Lecture notes: swapping residues at a nanobody interface

The target is a Retrotransposon Copia-like N-terminal domain-containing protein from Triticinae, possibly one domain of it: MSSSSSTVQASLGQVAEKLTRTNYVLWRAQVTPQLRGAGFFGYVDGTMPEPVKFLTTKDKDGKEEKTPNPLHPIWFREGQQVLGYLLNTLTKEVLVQVTSIA
The binder is a nanobody, numbered sequentially along the chain shown, and it starts as: QVQLQESGGGLVQTGGSLRLSCKASGRTSSIFYEAWSRQAPGKQREFVASIRAATNITYYSGSVKGRFTVSRDNAKETVYLQMNDLKPEDSAVYYCAALFRLTPGSKGEQPIYWGRGTQVTVSS
Every structure and every outcome below is computed, not measured in a laboratory.

Trial 1. Three swaps are made in the starting design: arginine 52 to phenylalanine and tyrosine 59 to glycine, both in CDR2, and leucine 102 to glycine in CDR3. Arg52 forms a salt bridge with the target's Glu78, hydrogen-bonds to the backbone of its Gly39 and lies against its Phe40. Tyr59 also hydrogen-bonds to Glu78, while Leu102 pairs backbone to backbone with the target's Thr47 and covers Thr47 and Pro49. The variant comes out behind in the prediction, so the starting design stays the best so far. The model does not place it reliably, so there are no new contacts to read. A likely reason is that neither phenylalanine nor glycine carries a charge to answer Glu78.

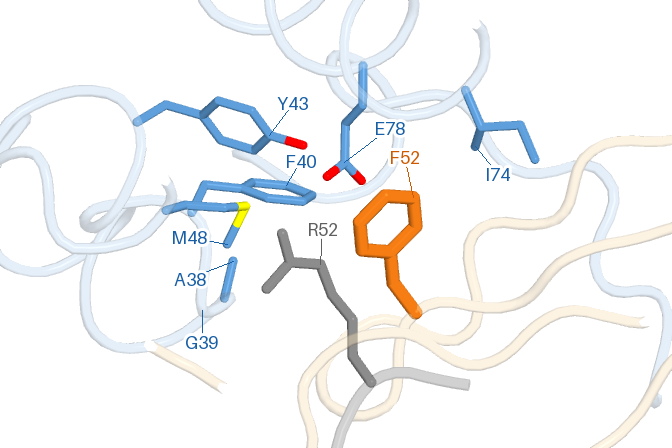
Arginine 52 to phenylalanine in close-up, with the old side chain gray, the new one orange and the target's residues, including Gly39, Phe40 and Glu78, blue. Only one of the repeated predictions is pictured each time, with dashes for its possible hydrogen bonds; some don't hold up in repeat predictions, and the text doesn't count them.

Trial 2. The next two swaps are tyrosine 33 to tryptophan in CDR1 and isoleucine 112 to glutamate in CDR3. Tyr33 rests on the target's Ile74, and Ile112 only grazes Pro51, Asn69 and Leu71. This variant comes out far ahead in the prediction, and both swaps are carried forward. Trp33 now reaches the target's Met48, Leu71 and Ile74. Glu112 lies against Pro51, and its side chain hydrogen-bonds to Asn69 and to the backbone of Val52. The binder also shifts on the target, with Arg52 giving up Gly39 and Phe40. The larger aromatic surface and the new polar links probably both help, but the trial cannot divide the credit.

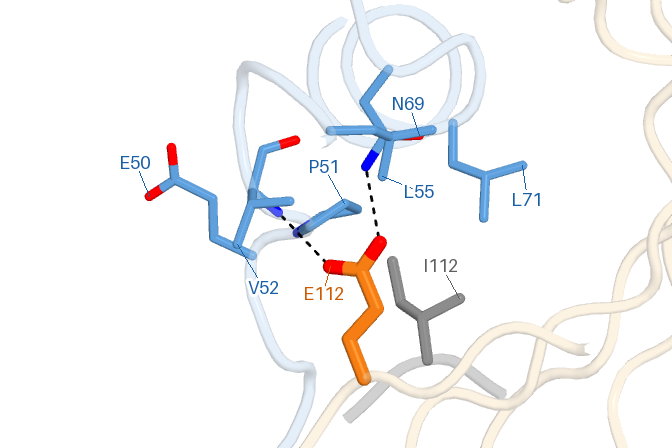
Isoleucine 112 to glutamate, shown with the target's Pro51, Val52 and Asn69.

Trial 3. Phenylalanine 32 to isoleucine, in CDR1, is combined with two CDR3 swaps, glycine 108 to tyrosine and glutamine 110 to asparagine. Phe32 sits against the target's Met48; in the best design so far, Gly108 and Gln110 have no lasting contact with the target. The result comes out ahead in the prediction, and all three swaps are carried forward. Ile32 keeps the contact with Met48, which suits one greasy side chain meeting another, and the two CDR3 newcomers still touch nothing steadily. Elsewhere, Tyr59 gains packing against Glu78 and Pro104 against Thr47. These contacts do not show which swap matters.

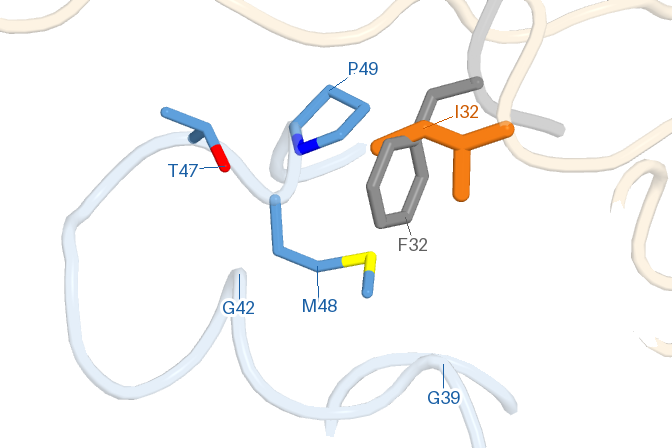
Phenylalanine 32 to isoleucine, shown with the target's Met48 and its neighbors Thr47 and Pro49.

Trial 4. Tryptophan 33 goes to tyrosine, lysine 107 to arginine and glutamate 112 to aspartate. Trp33 now covers the target's Pro51, Leu71 and Ile74; Lys107, in CDR3, has no steady contact; Glu112 holds Pro51, Val52 and Asn69 as before. In the prediction this comes out far behind, and the best design so far is unchanged. Tyr33 merely brushes Leu71, and Asp112 keeps only its hydrogen bond to Asn69. Ala35 and Phe47 also lose Leu71, while Arg52 regains Phe40. Aspartate has glutamate's charge on a shorter side chain, which may explain its reduced reach.

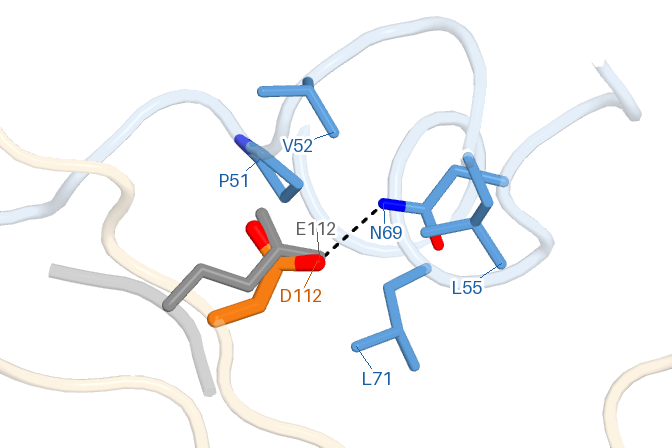
Glutamate 112 to aspartate, shown with the target's Pro51, Val52 and Asn69.

Trial 5. Tryptophan 33 to tyrosine is tried again, this time with phenylalanine 100 to valine in CDR3. Trp33 has the same three partners on the target, and Phe100 barely meets Pro49. The pair comes out behind in the prediction and is not kept. Tyr33 now leans on Met48 instead of Pro51, Leu71 and Ile74, and Ala35 loses Leu71. Val100 touches Pro49 as lightly as Phe100 did. Arg52 recovers both Gly39 and Phe40, yet that does not rescue the variant. The smaller ring at position 33 probably covers less of the target's greasy surface.

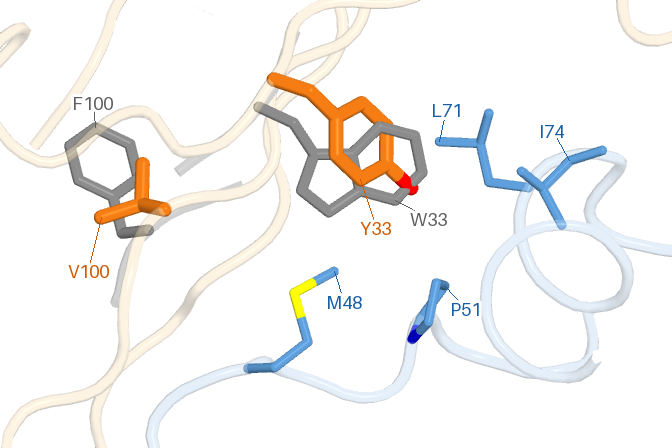
Tryptophan 33 to tyrosine and phenylalanine 100 to valine, shown with the target's Met48, Pro51, Leu71 and Ile74.

Trial 6. The swaps are tyrosine 59 to phenylalanine, leucine 99 to glutamate and proline 104 to leucine. Tyr59 lies against the target's Thr7 and Glu78 and hydrogen-bonds to Glu78. In CDR3, Leu99 covers Pro49 and Pro51, and Pro104 rests on Thr47. Far behind is where this one comes out in the prediction, and the best design so far stands. With no dependable placement, the new contacts are unknown. One plausible problem is the charge that glutamate 99 brings to a spot where leucine met two prolines.

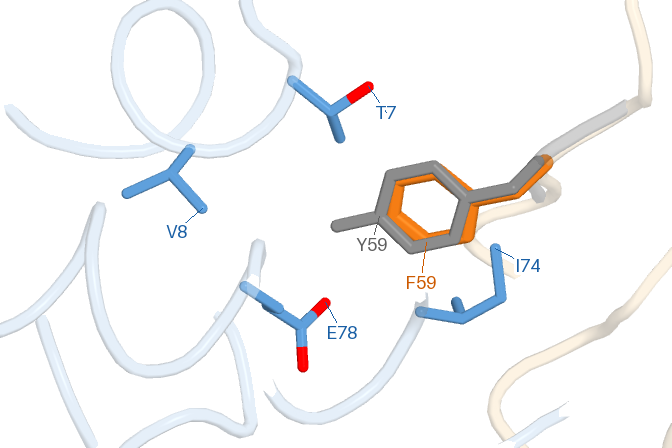
Tyrosine 59 to phenylalanine, with the variant laid onto the earlier design's pose beside the target's Thr7 and Glu78.

Trial 7. Isoleucine 32 goes to lysine, leucine 99 to isoleucine and arginine 101 to tyrosine. Ile32 sits on the target's Met48, Leu99 on Pro49 and Pro51, and Arg101, in CDR3, on Thr47. The variant comes out behind in the prediction, and nothing is carried forward. Lys32 hardly meets Met48, Ile99 trades Pro51 for Leu71, and Tyr101 stays on Thr47. A charged lysine is a poor match for greasy Met48, which may account for part of the loss.

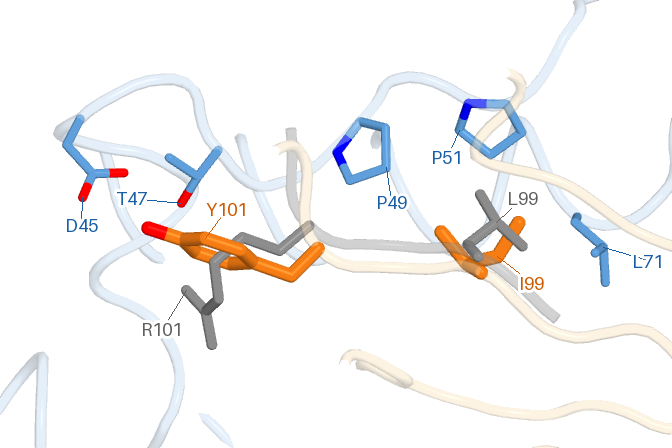
Leucine 99 to isoleucine and arginine 101 to tyrosine, shown with the target's Thr47, Pro49, Pro51 and Leu71.

Trial 8. Two CDR2 swaps come together: arginine 52 to asparagine and tyrosine 59 to glutamine. Both old residues engage the target's Glu78, Arg52 through a salt bridge and Tyr59 through a hydrogen bond and packing; Tyr59 also covers Thr7. The prediction puts this variant behind, so the best design so far remains. Asn52 only skims Ala38, Gly39 and Phe40. Gln59 hydrogen-bonds to Arg77 and Glu78 but no longer covers Thr7, and Ala35 and Phe47 lose Leu71. Asparagine has no charge, so the salt bridge has to go, which is a likely cost.

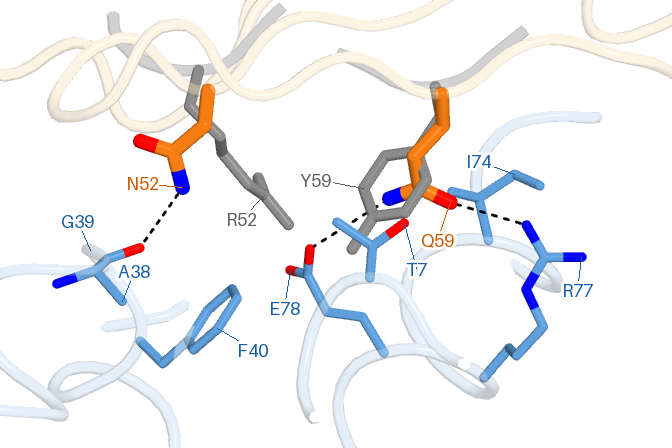
Tyrosine 59 to glutamine and arginine 52 to asparagine, shown with the target's Thr7, Phe40, Arg77 and Glu78.

Trial 9. Three CDR3 swaps follow: alanine 97 to isoleucine, phenylalanine 100 to valine and leucine 102 to alanine. Ala97 and Phe100 make only light contact, with the target's Leu71 and Pro49 respectively. Leu102 pairs with the backbone of Thr47 and covers Thr47 and Pro49. The trio comes out far behind in the prediction and is dropped. The model settles on no trustworthy placement, so the contacts cannot say which swap does the harm.

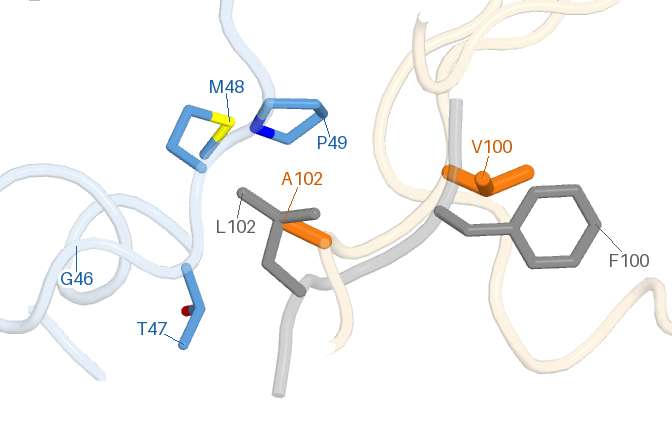
Leucine 102 to alanine and phenylalanine 100 to valine, shown with the target's Thr47, Met48 and Pro49.

Trial 10. Threonine 55 to phenylalanine, in CDR2, joins glutamate 112 to tyrosine. Thr55 rests on the target's Ala38, while Glu112 packs against Pro51 and hydrogen-bonds to Asn69 and the backbone of Val52. Predicted performance comes out far behind, and the best design so far holds. Phe55 stays on Ala38. Tyr112 covers Pro49 and Pro51 and hydrogen-bonds to the backbone of Pro49, but its links to Val52 and Asn69 are gone. Leu99 also loses Pro51, though Arg52 gains Phe40. Tyrosine offers more packing but no negative charge, perhaps a poor exchange here.

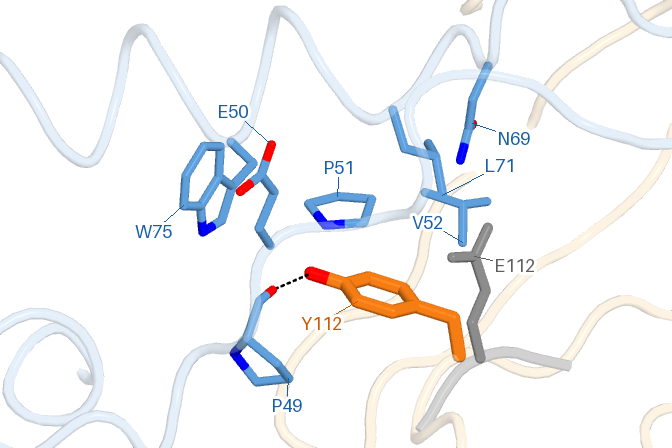
Glutamate 112 to tyrosine, shown with the target's Pro49, Pro51, Val52 and Asn69.

Trial 11. Arginine 101 and leucine 102 both go to methionine, and glutamate 112 goes to serine. Arg101 sits on the target's Thr47; Leu102 and Glu112 have the contacts already described. This variant, too, comes out far behind in the prediction, leaving the best design so far in place. Met101 keeps Thr47. Met102 keeps the backbone pairing and Pro49 but no longer covers Thr47, and Ser112 retains only the hydrogen bond to Asn69. Trp33 gains Met48, and Arg52 gains Gly39 and Phe40, but Ala35 and Phe47 leave Leu71 and Leu99 leaves Pro49. Serine is small and uncharged, so it probably cannot do all that glutamate does.

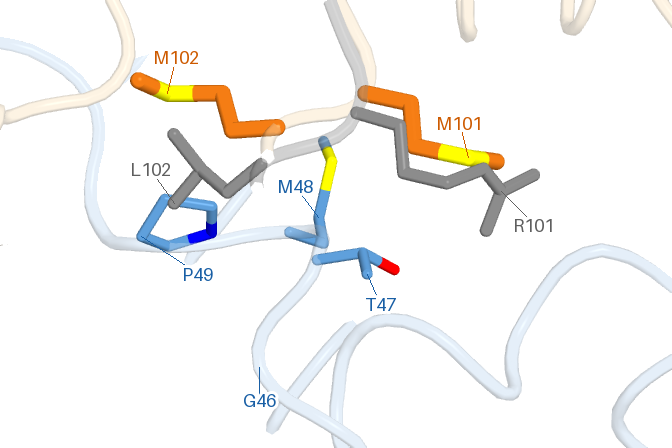
Leucine 102 and arginine 101, each to methionine, shown with the target's Thr47, Met48 and Pro49.

Trial 12. Alanine 35 goes to leucine in CDR1, threonine 58 to asparagine in CDR2 and proline 104 to alanine in CDR3. Ala35 lies against the target's Leu71, Thr58 just grazes Thr7, and Pro104 rests on Thr47. The prediction has the variant coming out far behind, and none of the three is kept. Leu35 still meets Leu71, Asn58 touches nothing steadily, and Ala104 scarcely reaches Thr47. Trp33 gains Met48 and Arg52 gains Gly39, but Arg45 loses Leu55 and Pro70, and Phe47 loses Leu71. Leucine's extra bulk may be disturbing these framework neighbors.

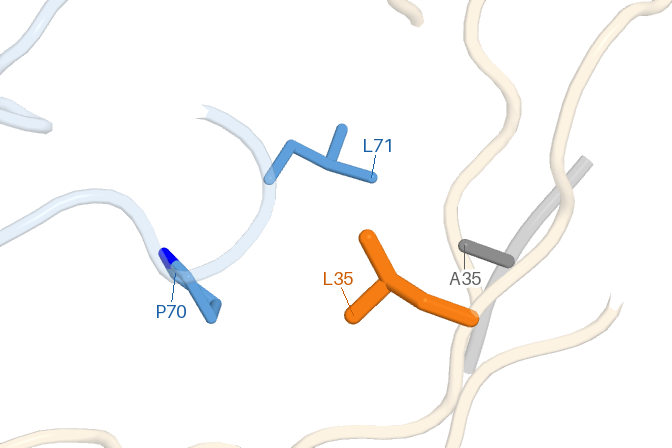
Alanine 35 to leucine, shown with the target's Pro70 and Leu71.

Trial 13. Leucine 99 to glutamine is paired with proline 111 to alanine, both in CDR3. Leu99 covers the target's Pro49 and Pro51, and Pro111 also lies on Pro49. The variant comes out behind in the prediction, so the best design so far carries on. Gln99 keeps Pro49 but loses Pro51, while Ala111 keeps Pro49. Arg52 regains Gly39 and Phe40. Polar glutamine is probably a weaker partner than leucine for the prolines.

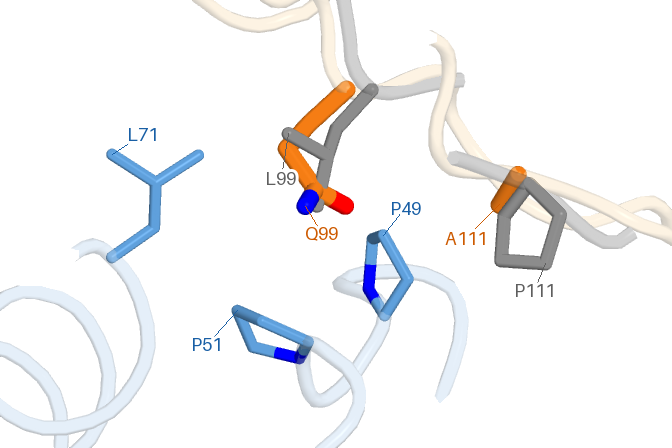
Leucine 99 to glutamine and proline 111 to alanine, shown with the target's Pro49, Pro51 and Leu71.

Trial 14. The swaps are alanine 35 to leucine, tyrosine 59 to lysine and glutamate 112 to glutamine. Ala35 touches the target's Leu71, Tyr59 engages Thr7 and Glu78, and Glu112 holds Pro51, Val52 and Asn69. Once more the variant comes out far behind in the prediction and is set aside. No reliable placement emerges, so the contacts offer no explanation. Lysine could in principle attract Glu78, but it lacks tyrosine's aromatic ring.

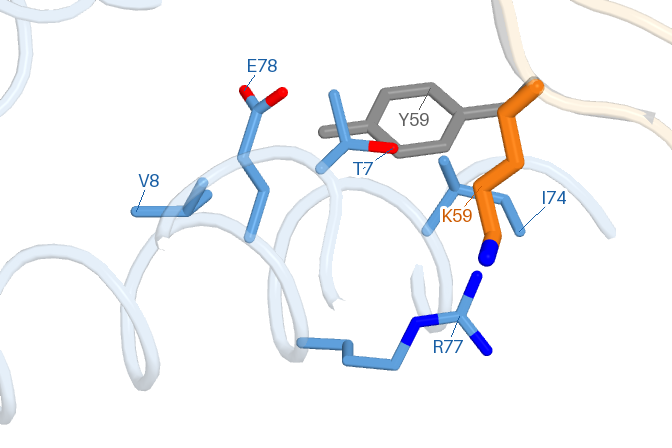
Tyrosine 59 to lysine, with the variant laid onto the earlier design's pose beside the target's Thr7, Arg77 and Glu78.

Trial 15. Arginine 52 goes to proline, isoleucine 57 to leucine and leucine 99 to glutamine. Arg52 has its salt bridge with the target's Glu78, Ile57 (CDR2) lies on Phe40, and Leu99 covers Pro49 and Pro51. In the prediction the trio comes out far behind, and the best design so far is untouched. Again the model gives no placement worth reading. Proline cannot replace arginine's charge, a probable part of the loss.

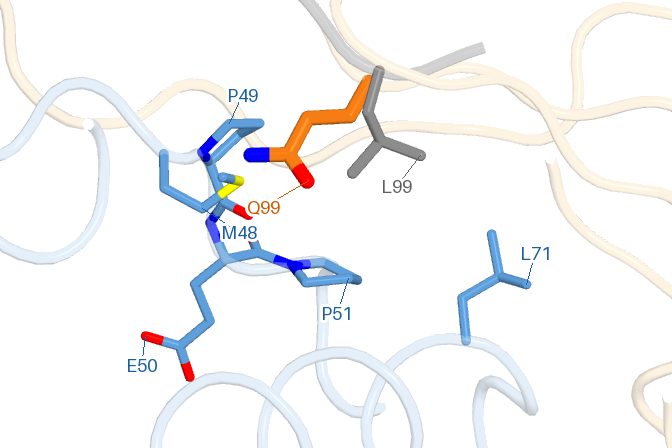
Leucine 99 to glutamine, with the variant laid onto the earlier design's pose beside the target's Pro49 and Pro51.

Trial 16. Alanine 35 goes to serine, leucine 102 to alanine and glutamate 112 to glutamine. The old residues meet the target's Leu71, its Thr47 and Pro49, and its Pro51, Val52 and Asn69, in that order. This comes out far behind in the prediction, and no swap is retained. Ser35 barely reaches Leu71. Ala102 keeps every contact Leu102 had, and Gln112 keeps only the hydrogen bond to Asn69. Tyr59 turns from Thr7 and Glu78 to Arg77. Glutamine is close to glutamate in size but uncharged, so the missing charge may matter.

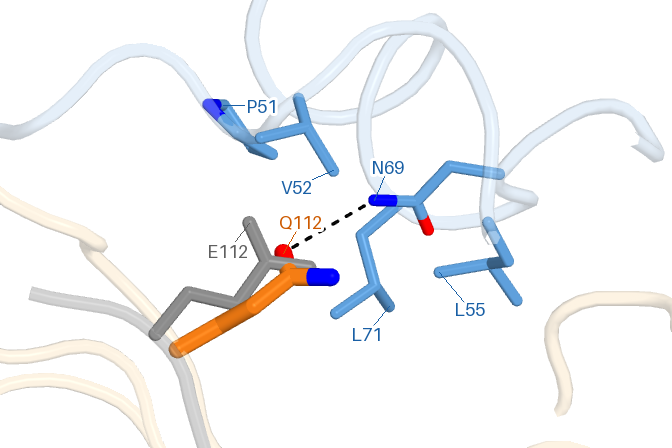
Glutamate 112 to glutamine, shown with the target's Pro51, Val52 and Asn69.

Trial 17. Threonine 55 goes to phenylalanine, leucine 102 to asparagine and glutamate 112 to serine. Thr55 sits on the target's Ala38, and Leu102 and Glu112 have their usual partners. The variant comes out level with the best design so far in the prediction, and it does not replace it. Phe55 spreads over Gly37, Ala38 and Gly39. Asn102 keeps the old contacts and adds a side-chain hydrogen bond to the backbone of Met48. Ser112 only grazes Pro51, Asn69 and Leu71. Ile32 and Trp33 gain Pro49, Arg52 gains Gly39, and Pro111 loses Pro49. The gains at 55 and 102 may offset the loss at 112.

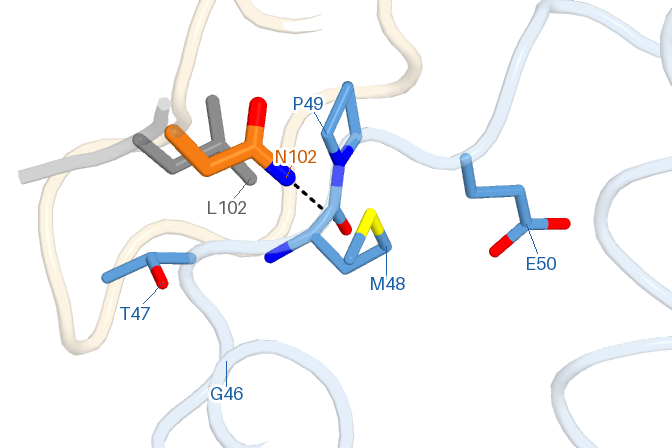
Leucine 102 to asparagine, shown with the target's Thr47, Met48 and Pro49.

The overall best is the design from trial 3, which carries Trp33, Glu112, Ile32, Tyr108 and Asn110. It comes out far ahead of the start in the prediction, with moderate confidence in its modelled interface: QVQLQESGGGLVQTGGSLRLSCKASGRTSSIIWEAWSRQAPGKQREFVASIRAATNITYYSGSVKGRFTVSRDNAKETVYLQMNDLKPEDSAVYYCAALFRLTPGSKYENPEYWGRGTQVTVSS

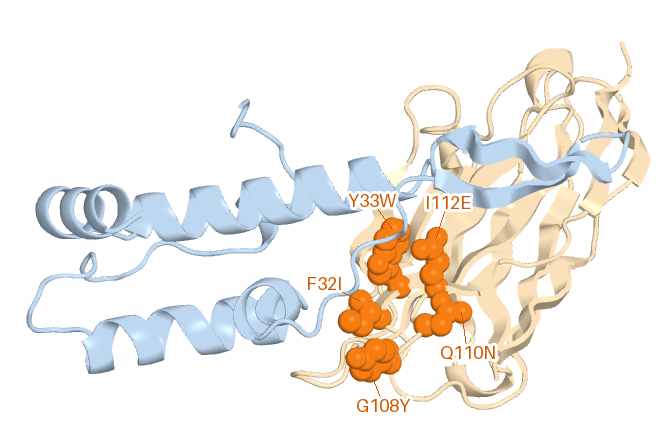
The whole final complex, with the target pale blue, the binder pale orange and the side chains that differ from the start as orange spheres.

What this target wants from a binder can be read only with care, because every trial combines swaps. At position 33 the predictions favor tryptophan, a broad aromatic for the greasy patch of Pro51, Leu71 and Ile74; both returns to tyrosine come out behind. Beside it, position 35 seems to want a small residue that still meets Leu71, since alanine outlasts both leucine and serine. Position 32 suits a greasy side chain facing Met48, and lysine is best avoided.

In CDR2, the predictions favor arginine at 52, to pair with the negative charge of Glu78, and tyrosine at 59, to reach both Glu78 and Thr7. Every replacement tried at either position belongs to a losing variant. In CDR3, leucine at 99 fits the prolines at 49 and 51 better than the glutamate, glutamine or isoleucine variants do.

Glutamate at 112 looks valuable for its links to Val52 and Asn69. Aspartate, glutamine and tyrosine there all appear in losing variants, but serine appears once in a loser and once in the level result, so glutamate may be replaceable if other contacts compensate. At 102 the backbone pairing with Thr47 survives several side chains, which makes asparagine worth testing alone. Phenylalanine at 55 is likewise unsettled, with one poor result and one level one. Single swaps at these positions would be the clearest next lesson.